# A minibinder against a Tumebacillus dehydratase

A tryptophan on a helix, with a leucine beside it and a run of β-strand nearby, marked the binding site on the 3-hydroxyacyl-ACP dehydratase of Tumebacillus. A 75-residue minibinder was varied against this site, with each trial applied to the best design so far, called the current lead. All structures and effects on binding were computed, and none was measured.

Target sequence: MDVKSILPHRAPFLFVAEVVEILPMERAEAISNLPSEAVQDNTVPLWYAAEFLAQTGALAVLAGRPGGERTLMTGIEGMRLLTEVPADRPLRAEVTVLGEKRGMGKRRGQVWQGATLVAEGVIWYARTWS

Starting binder sequence: MRRFRLTVRDPDAPEPVSVEVEADATPNYIDARYFYPRFRADPLHLAVHAAVGALGGVDLARRAGLEVSVREIED

Computed backbone of the complex, before any changes:
Amino acid sequence: MDVKSILPHRAPFLFVAEVVEILPMERAEAISNLPSEAVQDNTVPLWYAAEFLAQTGALAVLAGRPGGERTLMTGIEGMRLLTEVPADRPLRAEVTVLGEKRGMGKRRGQVWQGATLVAEGVIWYARTWS
Amino acid sequence: MRRFRLTVRDPDAPEPVSVEVEADATPNYIDARYFYPRFRADPLHLAVHAAVGALGGVDLARRAGLEVSVREIED
């Protein structure tokens, strides 16, 4: 799976390294690049987790769509780190689409590191065009 | 200019803390044009960074247990 054929993001702002699963408009699961490539500290900040969930979720809602369509993160709800997150290991995101109306929707996300759930939240999004 | 309300809930604190921030919406499209400089220009991410700074300068962005919500404010 070529992430770049679905997502418009590019290095260094592309956090998804590998796609594990895409079920269009249902869910997506992905493995991150090494967070230390994007953050200056040895732990992962909340904004990285939120963006990683947003990019992972975009896979589910952009798969099979016209090439000019994009998504914009319009809000986060209940986003939190559940533990301190080392930046020197990859993350795994699981995102479930909760619904969409008139091109605006939300997705529930969970971020894992190994067997540990390290972050969670709801990402709001809107579709847009380039 | 887009406006956002950030709310930080610390389960150990008696009340949540809210702050309103303004961010430039011009580079608001989270698309292929976002990389290091453009990531910092993302209105939502800029609002989160600004709110964390305004709430005390503590590294709240990495502290476990804090619940953060961000929503755009409409006039």

In the starting model, the binder's Gly65, Val68 and Val70 formed backbone hydrogen bonds along the target from Leu81 to Ile76. On the binder's first helix, Leu44 lay against target Met73, Thr74 and Gly75, and His45 hydrogen-bonded to target Glu51. From the second helix, Arg62 formed a salt bridge with target Asp41.

## The paired strand and the loops

Trial 1 tested V68M and V70W on the target: a probable wash in predicted binding. Binder Met68 kept the valine's contact with target Leu46 and reached Trp47 and Ile76, but lost the backbone bond to Gly78. Binder Trp70 extended its position's reach from target Ile76 to Met73, Thr74 and Gly75, and the pose shifted. The added packing may have been offset by poorer strand pairing, and both valines stayed.

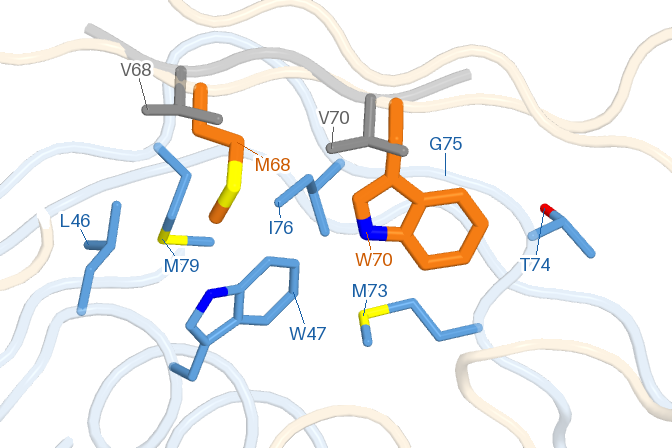
V68M and V70W, with old side chains in gray, new ones in orange, and target residues including Leu46, Trp47, Met73 and Ile76 in blue. Here and below, any dashes link polar atoms that lie close in one sampled model; the text counts only contacts that most of the models share.

With D42H in trial 2, predicted binding came out about equal to that of the current lead. The binder's loop aspartate had no steady partner, whereas histidine rested against target Leu72 and Met73, and binder Leu44 gained contact with target Ile76. These additions brought no clear benefit, and the lead was unchanged.

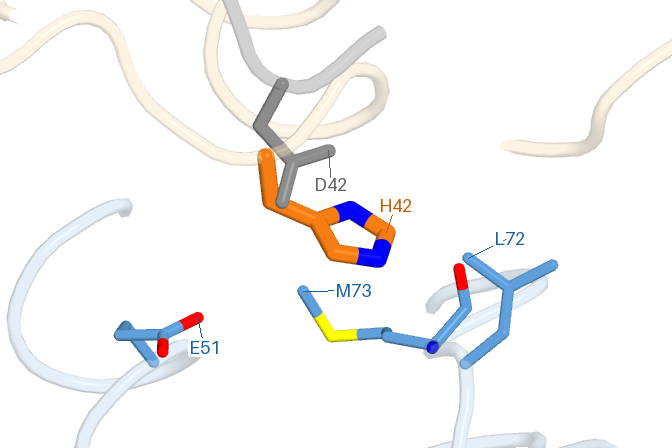
D42H beside target Glu51, Leu72 and Met73.

In trial 3, modelled binding under A64P was improved. Binder Ala64, in the loop before the paired strand, had touched target Leu82 and Thr83; proline met Thr83 and Glu84 as the pose shifted. Because its ring restricts the backbone, proline may have steadied the turn into the strand. A64P was carried forward.

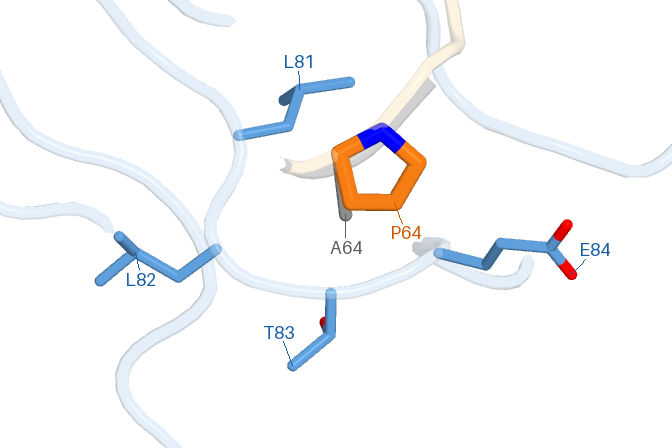
A64P with target Leu81, Leu82, Thr83 and Glu84.

Trial 4, A13E, registered no predicted change from the current lead. The pose moved, but neither alanine nor glutamate at this binder loop position held a contact with the target. The substitution was set aside.

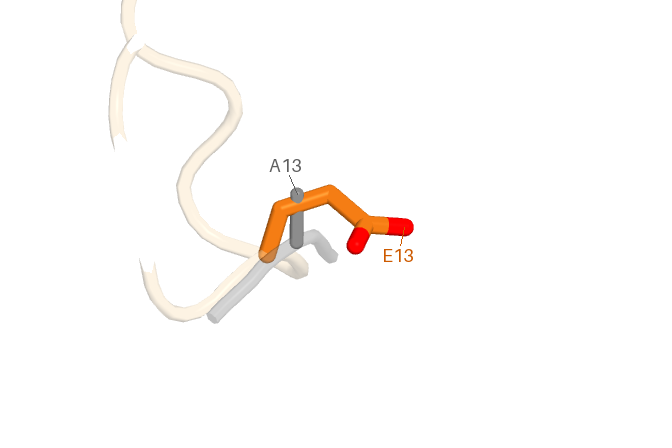
A13E, with no target residue near enough to draw.

Trial 5 introduced F39H, by prediction a probable draw. Binder Phe39 had leaned on target Trp47, while the smaller, more polar histidine found no lasting contact, and binder Pro64 lost touch with target Glu84. Those contacts apparently mattered little, and Phe39 remained.

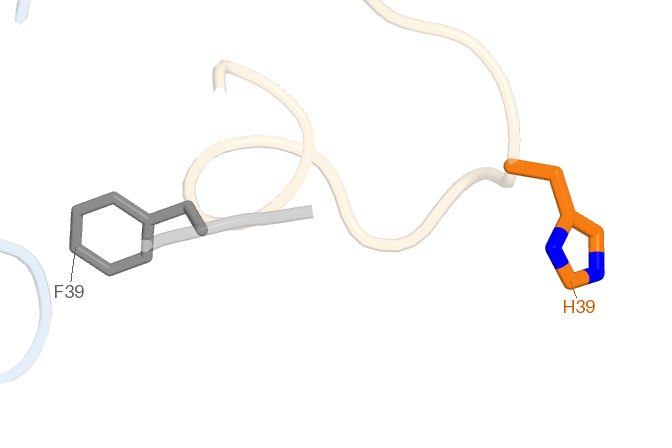
F39H, with the old binder laid onto the new pose and no target residue close enough to draw.

## The first helix and its surroundings

With L6V, F35G, V48M and E74P in trial 6, computed binding came out stronger than for the current lead. On the binder's first helix, Val48 had made no steady contact, but Met48 reached target Leu46, Trp47 and Ile76 in a shifted pose. Binder positions 6 and 74 stayed out of contact, and Gly35 gave up the phenylalanine's faint touch on target Trp47.

Methionine is long, flexible and nonpolar, which suits such a hydrophobic patch. It offered the most plausible explanation, although the trial could not separate the four substitutions. All were carried forward.

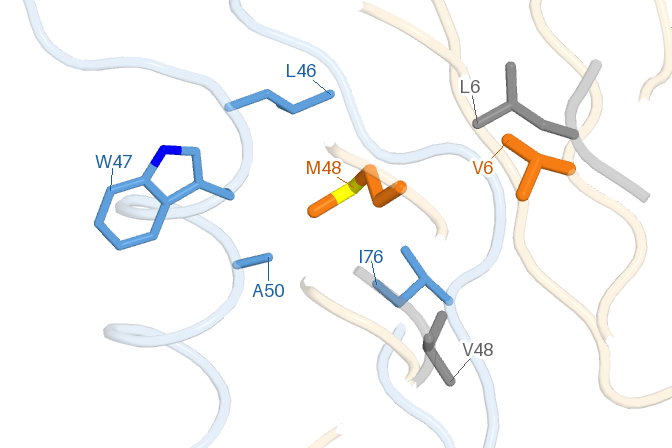
V48M and L6V, with the old binder laid onto the new pose, and target Leu46, Trp47, Ala50 and Ile76.

In trial 7, predicted binding under Y34P and M48R was impaired. Binder Arg48 only grazed target Trp47, giving up the methionine's hold on the patch, and the pose shifted. Binder Pro34 also lost the tyrosine's marginal contact with that tryptophan. The cost of burying a charge among nonpolar groups was a likely cause, though the proline may have contributed. Neither was kept.

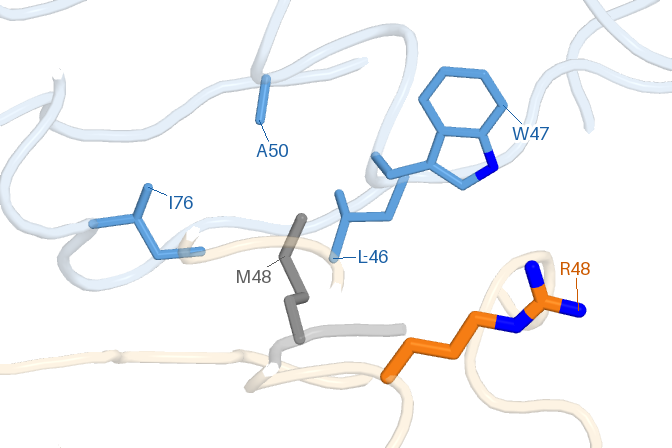
M48R with target Leu46, Trp47, Ala50 and Ile76.

Trial 8, S69E, left modelled binding level with the current lead. Ser69, on the binder's paired strand, had hydrogen-bonded to the backbone of target Gly78, whereas glutamate merely brushed Ile76. A new bond from binder Arg2 to the backbone of target Met73 perhaps compensated. Serine was retained.

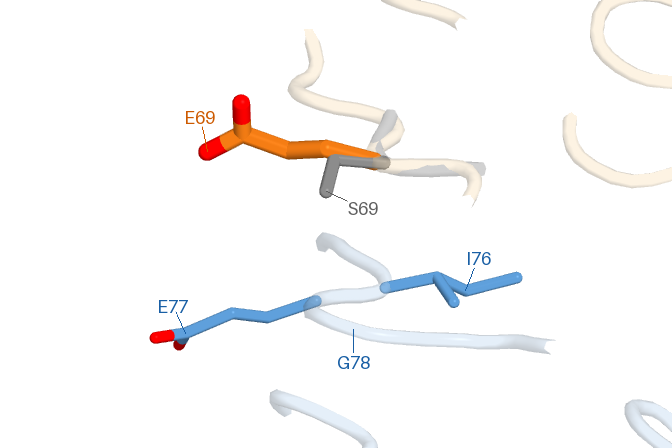
S69E beside target Ile76, Glu77 and Gly78.

Trial 9 tested Y36Q, D42E, M48K and R62Y on the target: a probable impairment of predicted binding. Binder Lys48 lost the methionine's hydrophobic contacts, and positions 36 and 42 lost light touches on target Pro12 and Met73, respectively. Binder Tyr62 lay against target Gln40, Thr43, Val44 and Pro45 and bonded to the backbone of Ala38, but forfeited the arginine's salt bridge to Asp41 and hydrogen bonds to Thr43. The losses at either 48 or 62 could have explained the result, and the set was discarded.

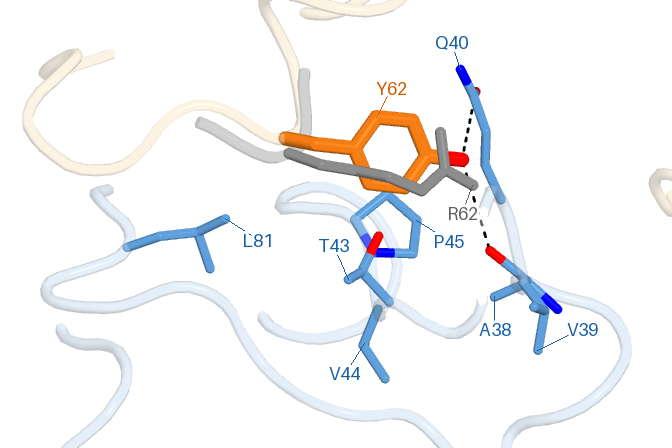
R62Y among target residues including Ala38, Gln40, Thr43, Val44 and Pro45.

## Around the target's strands

With D42H in trial 10, predicted binding came out stronger than for the current lead. Binder Asp42 had only skimmed target Met73, while histidine packed against it and hydrogen-bonded to its backbone. Binder Pro64 lost its contact with target Glu84. The same substitution had made neither this bond nor a clear difference in trial 2, so the intervening shifts in pose may have brought the ring into bonding position. His42 joined the lead.

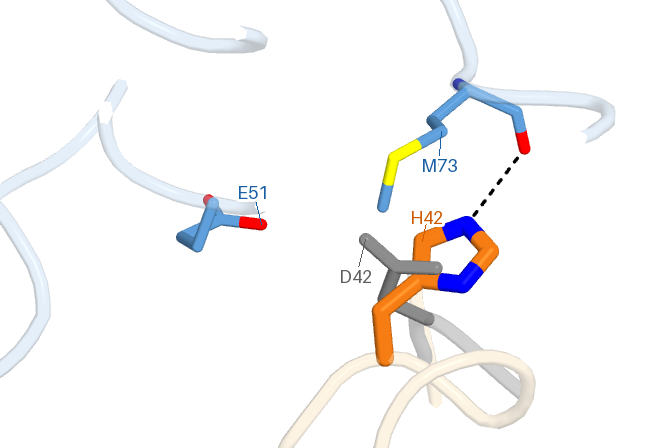
D42H with target Glu51 and Met73.

In trial 11, computed binding under L44N, H45M, G65V and E67V was severely impaired. The complex could not be modelled reliably, so only the old contacts were informative. Binder Leu44 had covered target Met73 through Ile76, and binder His45 had bonded to target Glu51 while lying against Trp47, Ala50 and Met73. Binder Gly65 had paired with target Leu81, and binder Glu67 had rested on target Gly78. With so much altered at once, no single cause could be assigned, and all four were dropped.

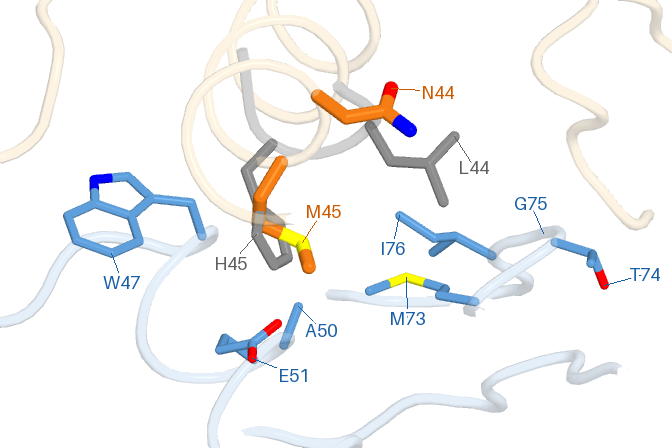
H45M and L44N with target Trp47, Ala50, Glu51 and Met73 through Ile76.

Trial 12, A32L, showed no predicted change from the current lead. Neither alanine nor the larger leucine engaged the target from this binder loop, and alanine stayed.

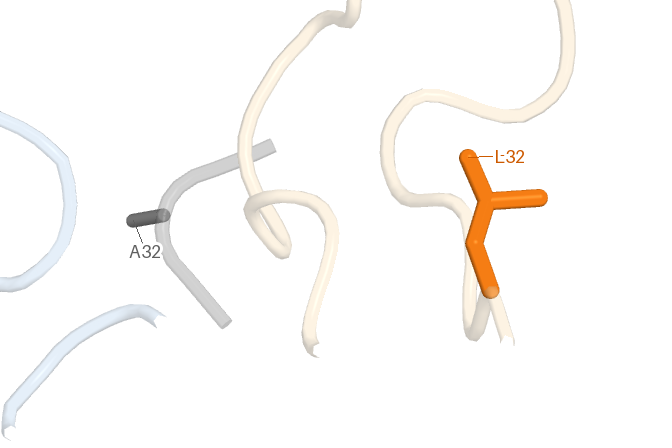
A32L, with the old binder laid onto the new pose and no target residue within drawing range.

Trial 13 introduced G65V alone, by prediction a large impairment. The backbone hydrogen bond from binder Gly65 to target Leu81 disappeared, leaving valine in glancing contact with Arg80 and Leu81. Binder Arg62 also lost its bond to the backbone of target Thr43. Glycine permits close approach and backbone angles that a β-branched residue resists, and this loop probably needed one or both. The substitution was rejected, and it could by itself have accounted for much of the loss in trial 11.

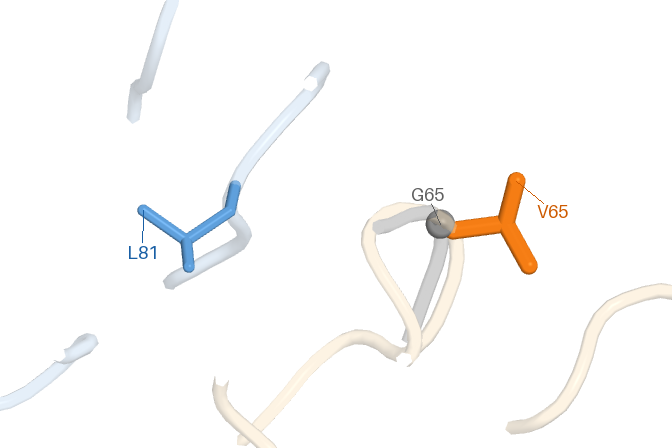
G65V beside target Leu81.

## Farther along the first helix, and the rim

With A54V in trial 14, modelled binding came out about equal to that of the current lead. Neither residue contacted the target from this position on the binder's first helix. Elsewhere, binder Gly35 gained a backbone hydrogen bond to target Trp47, and binder Pro37 and Pro64 met target Trp47 and Glu84, respectively, while binder His45 lost contact with target Met73. Ala54 was retained.

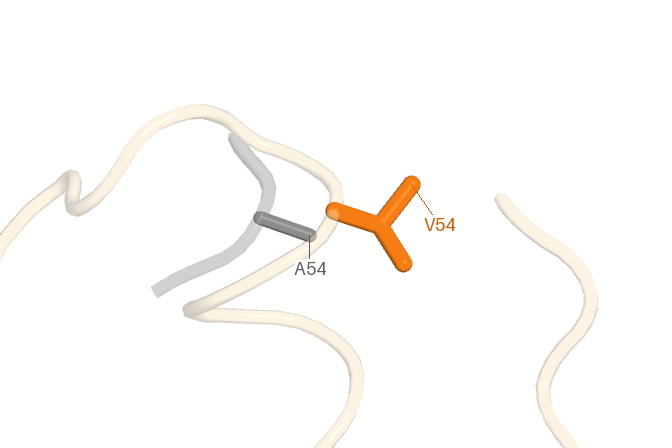
A54V, with no target residue close enough to show.

In trial 15, predicted binding under T26D and V52F was improved. Binder position 26 made no steady contact before or after. On the first helix, Phe52 just reached target Leu46, which valine had not, and binder His42 gained packing against target Leu72. The larger ring may have extended the helix's nonpolar face, although such modest contacts explained the gain only partly. Both substitutions were carried forward.

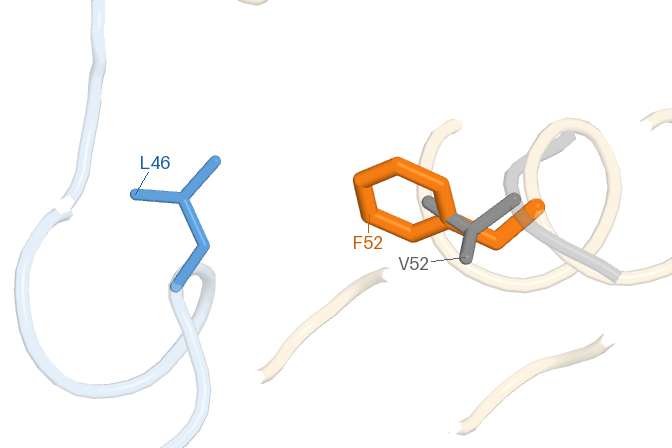
V52F beside target Leu46.

Trial 16, combining Y29I, I30D, Y36I and E67I, gave no computed change from the current lead. Binder Tyr29 and Tyr36 had both rested on target Phe13; Ile29 lost that contact, and Ile36 only brushed target Pro12 and Phe13. Binder position 30 remained out of contact, while Ile67 kept target Gly78 and added Arg80. The effects were either small or offsetting, and none of the substitutions was adopted.

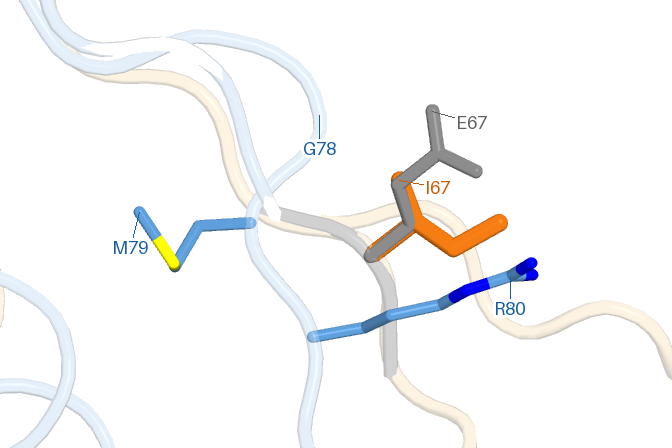
E67I with target Gly78, Met79 and Arg80.

Trial 17 tested F52I on the target: a probable impairment of predicted binding. Binder Ile52 lost the phenylalanine's light contact with target Leu46. Isoleucine and the original valine are both nonpolar but shorter and β-branched, so reach or shape seemed to matter beyond hydrophobicity. This single substitution supported a role for Phe52 in trial 15, and phenylalanine stayed.

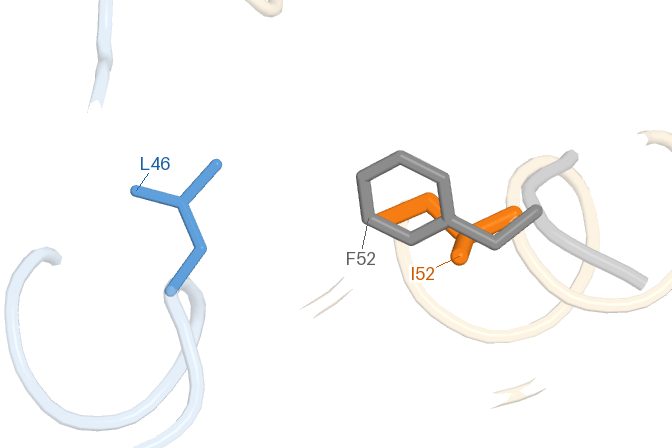
F52I beside target Leu46.

## The interface as a whole

The best design was the lead from trial 15, carrying L6V, T26D, F35G, D42H, V48M, V52F, A64P and E74P. Its predicted binding was far better than that of the starting design, and its interface was modelled with confidence.

Final binder sequence: MRRFRVTVRDPDAPEPVSVEVEADADPNYIDARYGYPRFRAHPLHLAMHAAFGALGGVDLARRPGLEVSVREIPD

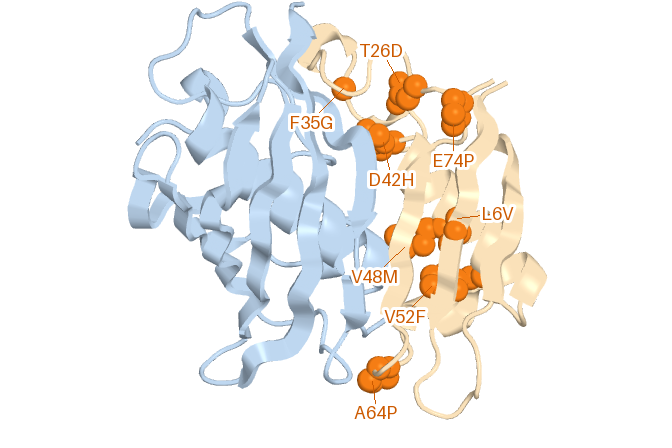
The whole final complex, with the target in pale blue, the binder in pale orange, and side chains that differ from the start as orange spheres.

The predictions favored a binder that paired its backbone with the target from Ile76 to Leu81, entering that pairing through proline at 64 and glycine at 65. Valines sufficed at binder positions 68 and 70. On the first helix, they favored methionine at 48 against target Leu46 and Trp47, and phenylalanine at 52 reaching toward Leu46. Histidine at binder position 42 helped when it could bond to the backbone of target Met73.

Every lead also kept nonpolar Leu44 on the target's strand, His45 at target Glu51 and Arg62 at target Asp41, although none of these was tested alone. The predictions argued against valine at binder position 65 and isoleucine at 52 and, less directly, against a positive charge at 48. Single substitutions at positions that never reached the target brought no predicted gain.